# Designing a nanobody against a RelE/StbE toxin

The target is a bacterial type II toxin-antitoxin system mRNA interferase toxin of the RelE/StbE family.

Target sequence: MTVRYSRRFRKQFQKLPVKTQLQFERRFNLFLADPRHPMLNIHALSGKYDQSLSMSVSGDVRAIFERQKDRAEILLLAIGTHSQLY

Starting nanobody, numbered sequentially along its chain: QVQLVESVGGLVQPGDSLRLSCAASGPTSYLASMAWFRQVPGKEREFVSHISFLGRTYYADSVEGRFTISRDSAKRTVYLQMNTLAPEDTAAYYCAASNLFPENRGNPEEYDSWGQGTLVTVSS

Co-folded model of the target and the binder:
């Protein structure tokens, strides 16, 4: 399994408060162990992020990612509040 | 299994700089965290520095301001730039990696993979 991130994701992540960055790390560890965990609220997106998934981080902060068909690769695309992402 | 290979260390004078690198090889895998530890014979491994997959960095108090950790995610390589070296920096330096973000980044038990170590000697 590989994980990559876009330049946009990295820039957005670096602007987040440290507490939110740490919460993303905990949620991503959880996602890798149990991708169906209820706290993650994984759901498919349409429109701008068609073919992408949303994962809850904290409050209204979401991480947007793609998962390849064979589940071998994850691409982190964006992270932020609802207003920052949409 | 991921293998970690450190660059050759060296013998240097006080005040000198040295740059270590550590490359991950083997089956493609996610490396959430990479770190440097060091060990003087007869003592426990000491945390030096940590960098996450997403660029967050941490330093032990004894090296902060003198050492810089960086990472090239495309090459799965971590670097440790060591400036203003002093005799107390003499140690075997170990590269470490984990496929999870650690709860306690200074705890060696949170790292799954380790290099063989490379000796850095700062003359006294």
């Amino acid at each position: 399994m590989t994980v990559r991130y876009s330049r946009r994701f990295r820039k957005q992540f670096q602007k987040l408060p440290v507490k939110t960055q740490l919460q993303f790390e905990r949620r991503f560890n959880l996602f890798l162990a149990d991708p169906r965990h209820p706290m993650l609220n994984i759901h498919a997106l349409s429109g701008k992020y068609d073919q992408s998934l949303s994962m809850s981080v904290s409050g209204d902060v979401r991480a947007i990612f793609e998962r390849q068909k064979d589940r071998a690769e994850i691409l982190l695309l964006a992270i932020g509040t609802h207003s920052q992402l949409y | 299994q991921v293998q970690l290979v450190e660059s050759v260390g060296g013998l240097v004078q006080p005040g000198d700089s040295l740059r270590l690198s550590c490359a991950a090889s083997g089956p493609t895998s996610y490396l959430a965290s990479m770190a440097w530890f060091r060990q003087v014979p007869g003592k426990e491994r000491e945390f030096v520095s940590h960098i996450s997959f997403l660029g967050r960095t941490y330093y032990a108090d004894s090296v902060e301001g003198r050492f810089t950790i960086s990472r090239d995610s495309a090459k799965r390589t971590v670097y440790l730039q060591m400036n203003t070296l002093a005799p107390e920096d003499t140690a075997a330096y170990y590269c470490a990696a984990s496929n999870l973000f650690p709860e306690n980044r200074g705890n060696p038990e949170e790292y799954d993979s380790w290099g063989q170590g490379t000796l850095v000697t700062v003359s006294s």

All structures and binding effects here are computer predictions, not measurements.

## Contacts across the three binding loops

Binder Y30 touches target M1 and V3, binder F53 lies against target V3 and Y5, and binder R56 meets target F13, Q21 and E25. Would Y30D+F53L+R56I hurt the binder's grip?

Prediction: Yes, it would weaken binding. No reliable pose emerges to show which mutation is responsible. The parent sequence, meaning the best design so far, changes only when a candidate beats it.

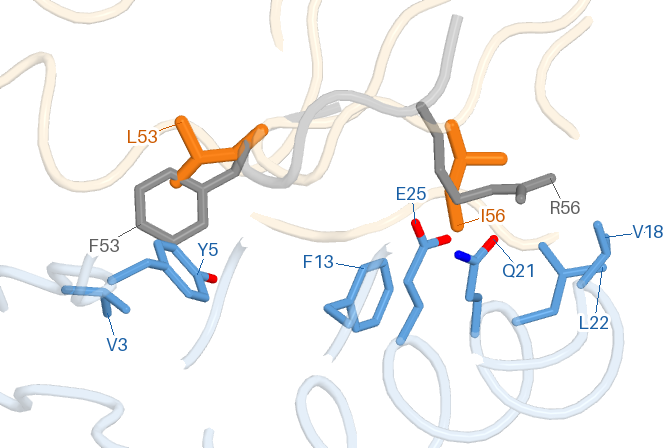
R56I and F53L near target V3, Y5, Q21 and E25, with old side chains gray, new ones orange and target residues blue. The close-ups each come from a single predicted structure, whose polar contacts are dashed; the text goes by what most predictions agree on, which may be fewer bonds.

Binder R56 hydrogen-bonds to target Q21 and forms a salt bridge with target E25. Is Y30K+R56K bad news for binding?

Prediction: Yes, very bad news. The binder's placement becomes uncertain, and keeping a positive charge at 56 is evidently not enough to preserve it.

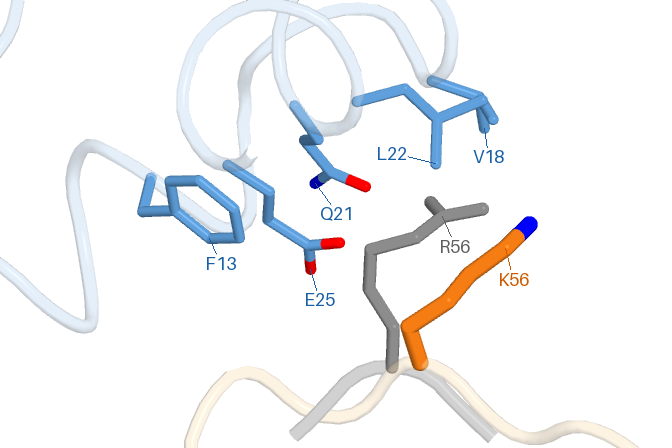
R56K near target F13, Q21 and E25.

In CDR3, binder F101 rests on target E25, F28 and N29, with a backbone hydrogen bond to the last. Before F101Y goes on the order sheet, does it hurt binding?

Prediction: Yes, binding suffers greatly. The added hydroxyl may be hard to accommodate, though there is no dependable pose to confirm this.

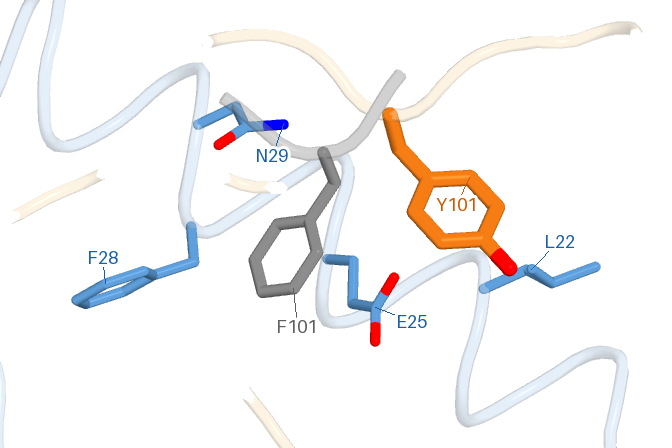
F101Y near target E25, F28 and N29.

Binder E103 has no stable contact with the target. How does E103D change binding?

Prediction: It erodes binding. Shortening the acid by one carbon leaves the pose uncertain, and the contacts do not explain why.

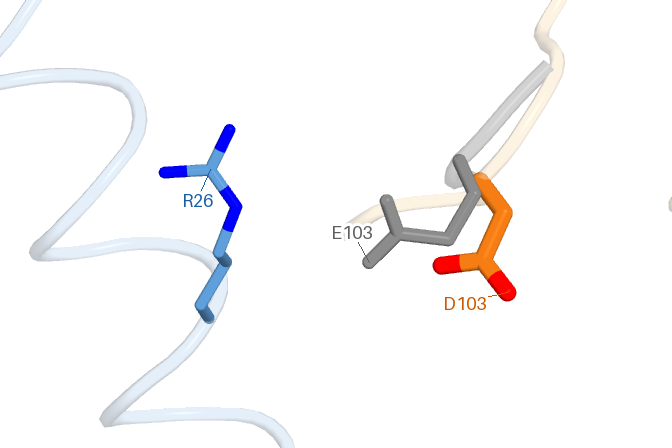
E103D near target R26, with the variant overlaid on the earlier design's pose.

## The target's N-terminus and aromatic patch

In CDR1, binder S29 only grazes target M1. If S29L were built, would it beat the parent sequence?

Prediction: Most likely, yes. Leucine brushes both target M1 and T2, perhaps burying a little more surface. S29L is carried forward.

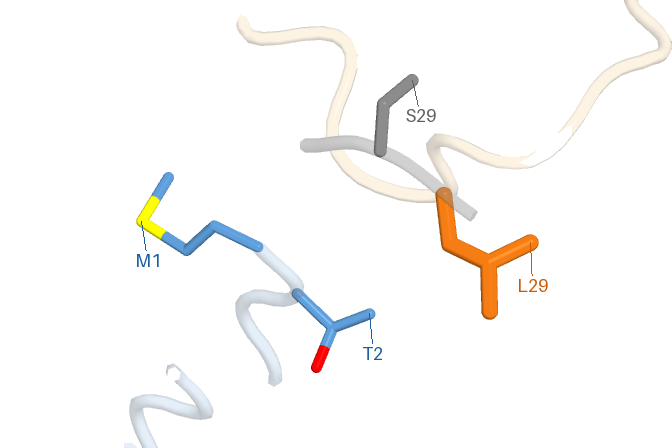
S29L beside target M1 and T2.

Binder T28 grazes target M1, while L54 in CDR2 sits against target Y5, F13 and F24. Would T28N+L54F make a stronger or weaker binder?

Prediction: Stronger. Binder N28 makes no lasting contact, but F54 keeps leucine's partners and adds target F9, F28 and L76. The larger ring plausibly fills this aromatic patch better, although the mutations are not tested separately here. Both join the parent sequence.

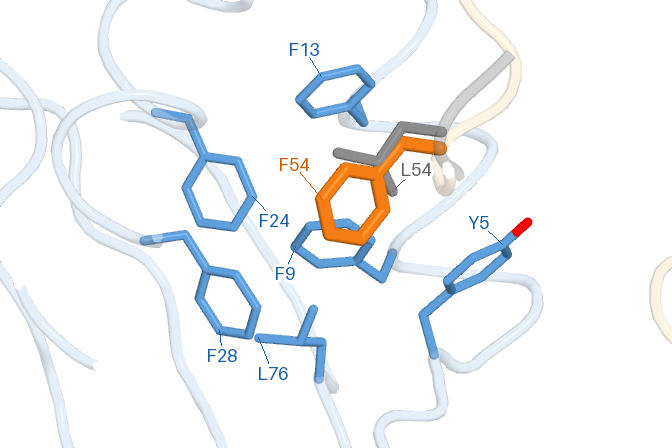
L54F among target Y5, F9, F13, F24, F28 and L76.

Binder Y30 now lies against target M1, V3, F28 and L32. Would Y30I hurt the binder's grip?

Prediction: Yes, it would weaken binding sharply. Isoleucine keeps only target M1 and V3, and binder F54 loses target F28. New contacts, from binder N28 to the target M1 backbone and from binder L100 to target L32, do not compensate. A ring seems necessary to span the target's strand and helix.

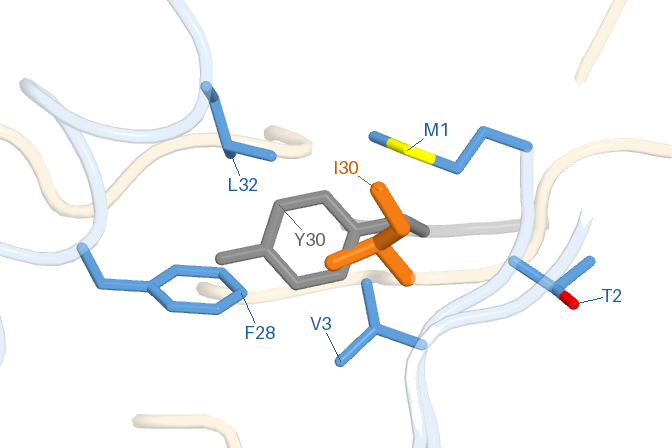
Y30I near target M1, V3, F28 and L32.

Binder L29 brushes target M1 and T2, and binder L100 leans on target N29. Is L29F+L100M bad news for binding?

Prediction: Yes, very bad news. Binder F29 settles on target T2, and M100 still meets target N29. These similar contacts leave the large loss unexplained.

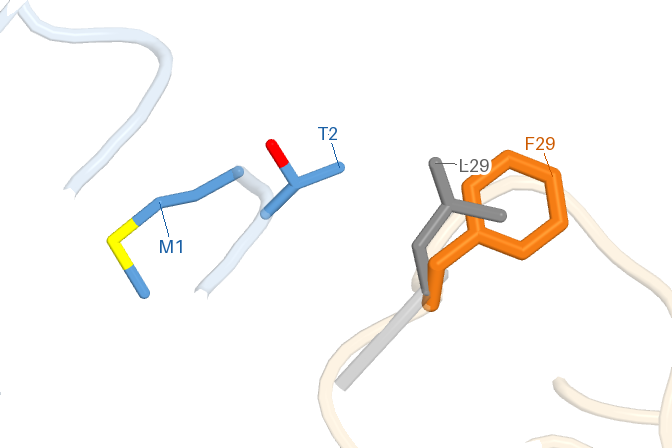
L29F beside target M1 and T2.

Binder F54 nestles among target Y5, F9, F13, F24, F28 and L76. Before F54I is ordered, does it hurt binding?

Prediction: Yes, binding suffers badly. Isoleucine reaches only target F13 and F24. This single mutation suggests that being hydrophobic is not enough: a short, branched side chain cannot cover the patch as a broad ring does.

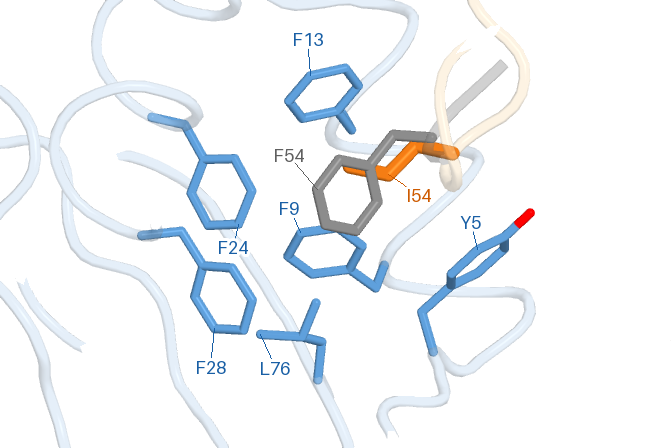
F54I among target Y5, F9, F13, F24, F28 and L76.

## The target's helix face and neighboring strand

Binder S52 lightly touches target E25, and binder L100 rests on target N29. How does S52E+L100F change binding?

Prediction: It erodes binding severely. Binder E52 puts a negative charge beside target E25, a likely source of repulsion. Although binder F100 adds target L32, binder Y30 loses target M1 and binder F54 loses target F28, so the extra bulk may also disturb the fit.

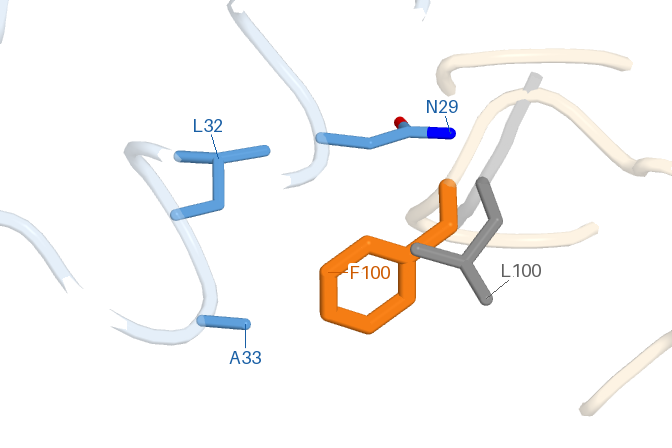
L100F near target N29, L32 and A33.

Binder S52 and E103 skim target E25 and R26 respectively, while binder F53 covers target V3 and Y5. Would S52N+F53V+E103W beat the parent sequence?

Prediction: Probably not; it would fall far short. No trustworthy pose results. Losing the ring at 53 could matter, but so could either other mutation.

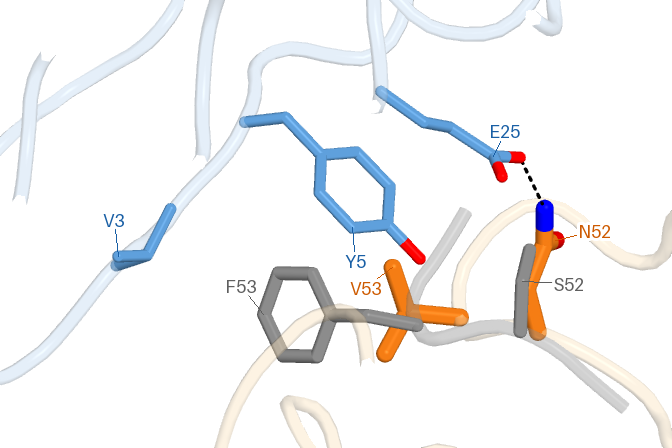
F53V and S52N near target V3, Y5 and E25.

Binder Y30 touches the nonpolar target residues M1, V3, F28 and L32. Would Y30E give a stronger or weaker binder?

Prediction: Much weaker. The complex cannot be modelled with confidence. Burying a charge on this oily surface would probably cost favorable interactions with water, on top of the lost ring.

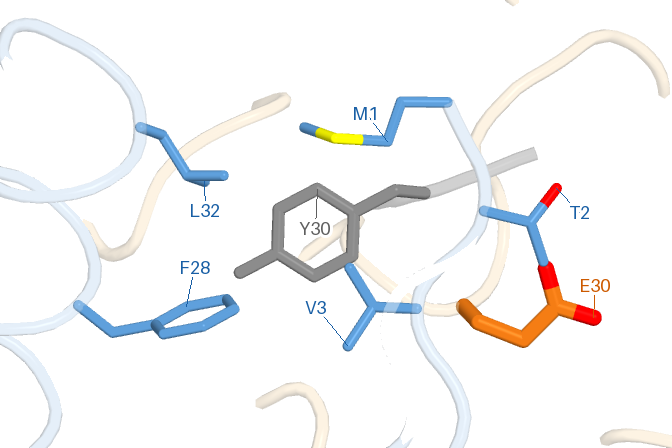
Y30E near target M1, V3, F28 and L32.

Binder L29 grazes the target's N-terminus, Y30 spans its strand and helix, and F54 fills its aromatic patch. Would L29D+Y30S+F54L hurt the binder's grip?

Prediction: Yes, it would weaken binding greatly. Binder D29 just reaches target M1, S30 keeps only target V3, and L54 lacks the ring's contacts with target F28 and L76. Shrinking both aromatic side chains probably removes too much packing.

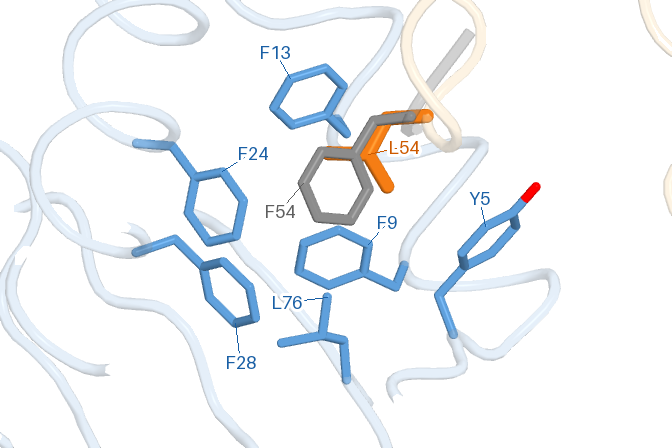
F54L among target Y5, F9, F13, F24, F28 and L76.

Binder L29 and Y30 both reach target M1, and binder E103 skims target R26. Is L29S+Y30F+E103K bad news for binding?

Prediction: No, neither good nor bad, so the parent sequence stays. Binder F30 retains target V3, F28 and L32, S29 grazes target M1, and K103 has no stable partner. The tyrosine hydroxyl looks dispensable, though opposing effects could be cancelling.

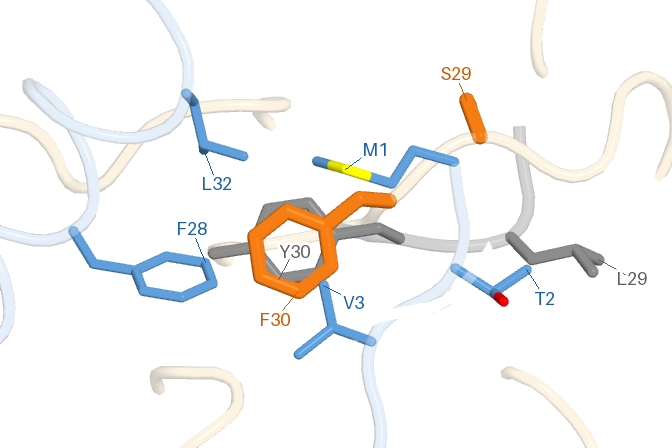
Y30F and L29S near target M1, V3, F28 and L32.

Binder L29 brushes target M1 and T2, and binder F53 lies on target V3 and Y5. Before L29E+F53L goes on the order sheet, does it hurt binding?

Prediction: Yes, binding suffers heavily. Binder E29 only grazes target M1. Binder L53 keeps target V3 and makes a backbone hydrogen bond to target Y5 but no longer packs against it, while binder F54 loses target F28. The neighboring rings at 53 and 54 may support each other.

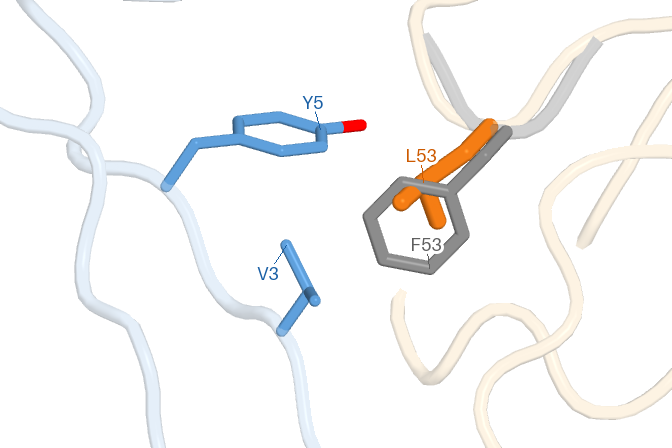
F53L beside target V3 and Y5.

Binder L29 makes glancing contact with target M1 and T2, as binder R105 does with target L22. How does L29I+R105F change binding?

Prediction: It erodes binding. Binder I29 rests on target T2, while F105 finds no steady partner. Binder F54 gains target E25, and binder E103 forms a salt bridge with target R26. Binder F101 gains target L22 but loses its packing on target N29, a shift that may outweigh the additions.

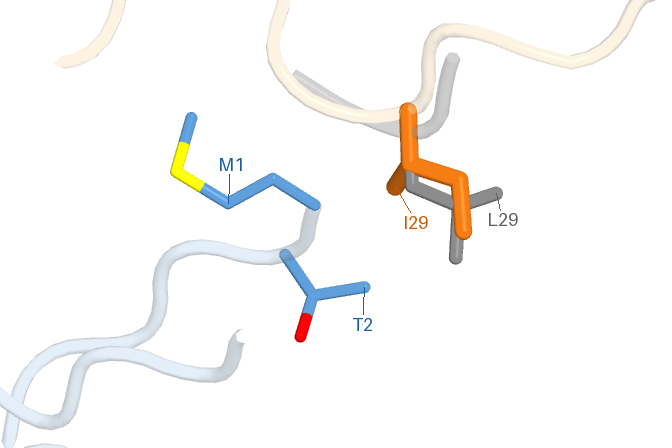
L29I beside target M1 and T2.

Binder Y30 and F101 both touch target F28, and binder R56 now rests on and hydrogen-bonds to target Q21. Would Y30V+R56L+F101D beat the parent sequence?

Prediction: Probably not; it would fall far short. No credible pose emerges. Removing two rings from the hydrophobic interface is a plausible cause, but the individual effects cannot be separated.

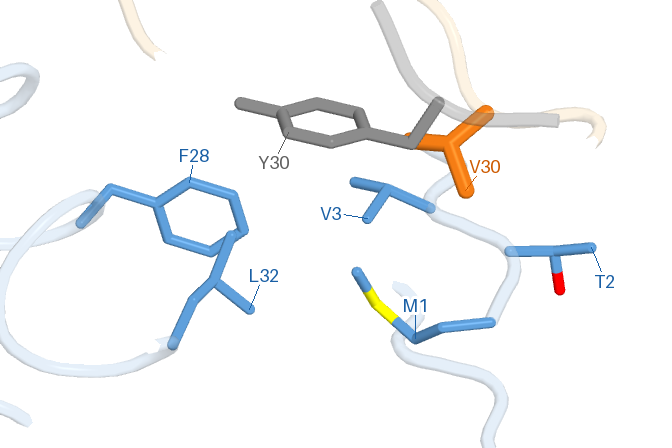
Y30V near target V3, F28 and L32, with the variant overlaid on the earlier design's pose.

Binder Y30 and F53 share target V3, while binder F101 lies along target E25, F28 and N29. Would Y30F+F53Y+F101Y give a stronger or weaker binder?

Prediction: Much weaker. The rings keep most of their partners, and binder F30 and Y53 add hydrogen bonds to the target backbone at M1 and V3 respectively, but binder F54 loses target F28. F101Y is a reasonable suspect, given its predicted harm on its own.

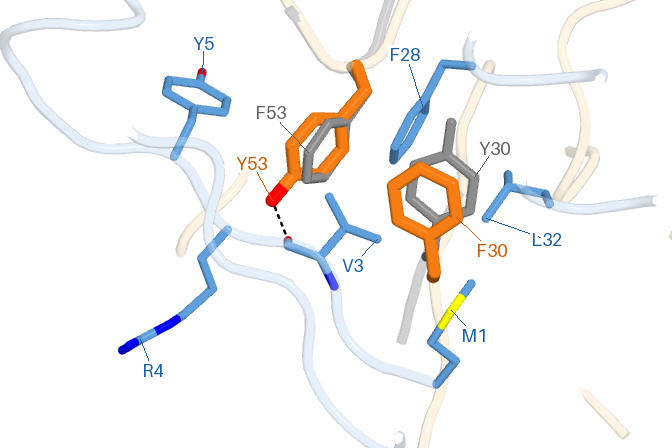
Y30F and F53Y near target M1, V3, Y5, F28 and L32.

Binder Y30 touches target M1, V3, F28 and L32, binder L31 has no stable target contact, and binder R56 holds target Q21. Would Y30F+L31I+R56L hurt the binder's grip?

Prediction: No, it would improve it greatly. Binder F30 keeps target V3, F28 and L32, and I31 still lacks a steady partner. Binder L56 gives up the hydrogen bond but lies across target F13, Q21, L22 and E25, and binder E103 gains a salt bridge with target R26. Leucine may suit the nonpolar parts of these helix side chains better than flexible, charged arginine, although no mutation can be credited alone. All three are kept.

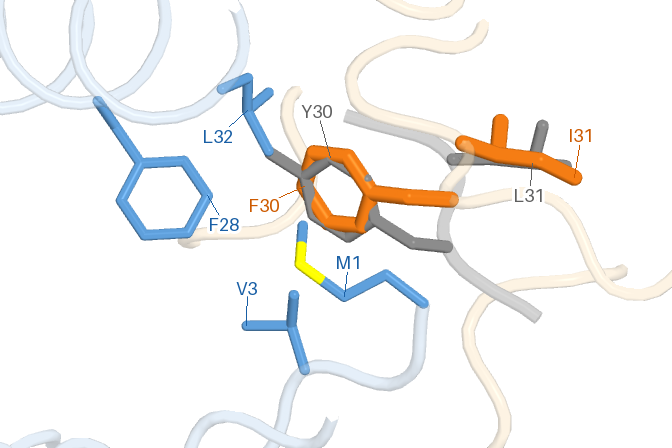
Y30F and L31I with target M1, V3, F28 and L32.

## The whole interface

The best design carries T28N+S29L+Y30F+L31I+L54F+R56L. Its interface is modelled with confidence, and it is predicted to bind far better than the starting nanobody.

Final sequence: QVQLVESVGGLVQPGDSLRLSCAASGPNLFIASMAWFRQVPGKEREFVSHISFFGLTYYADSVEGRFTISRDSAKRTVYLQMNTLAPEDTAAYYCAASNLFPENRGNPEEYDSWGQGTLVTVSS

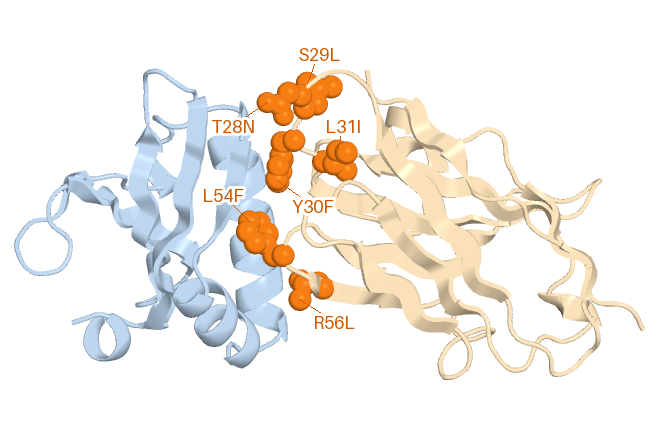
The final complex, with the target pale blue, the binder pale orange and side chains that differ from the start as orange spheres.

The predictions favor a binder built around aromatic rings. Position 54 prefers phenylalanine for the target's aromatic patch, and position 30 takes phenylalanine or tyrosine to span target V3, F28 and L32. Phenylalanine also suits 101, against the helix, and 53, against the strand, although 53 is only changed alongside other positions.

Around this core, the predictions favor leucine over serine at binder position 29 and glutamate over aspartate at 103, near target R26. Combined mutations lend more tentative support to leucine at 56 and 100, and to serine at 52, which ends up hydrogen-bonded to target E25.

They argue against small, aliphatic or charged residues at binder position 30, aliphatic replacements at 53 and 54, a hydroxyl on the ring at 101, and probably an acid at 52 facing target E25.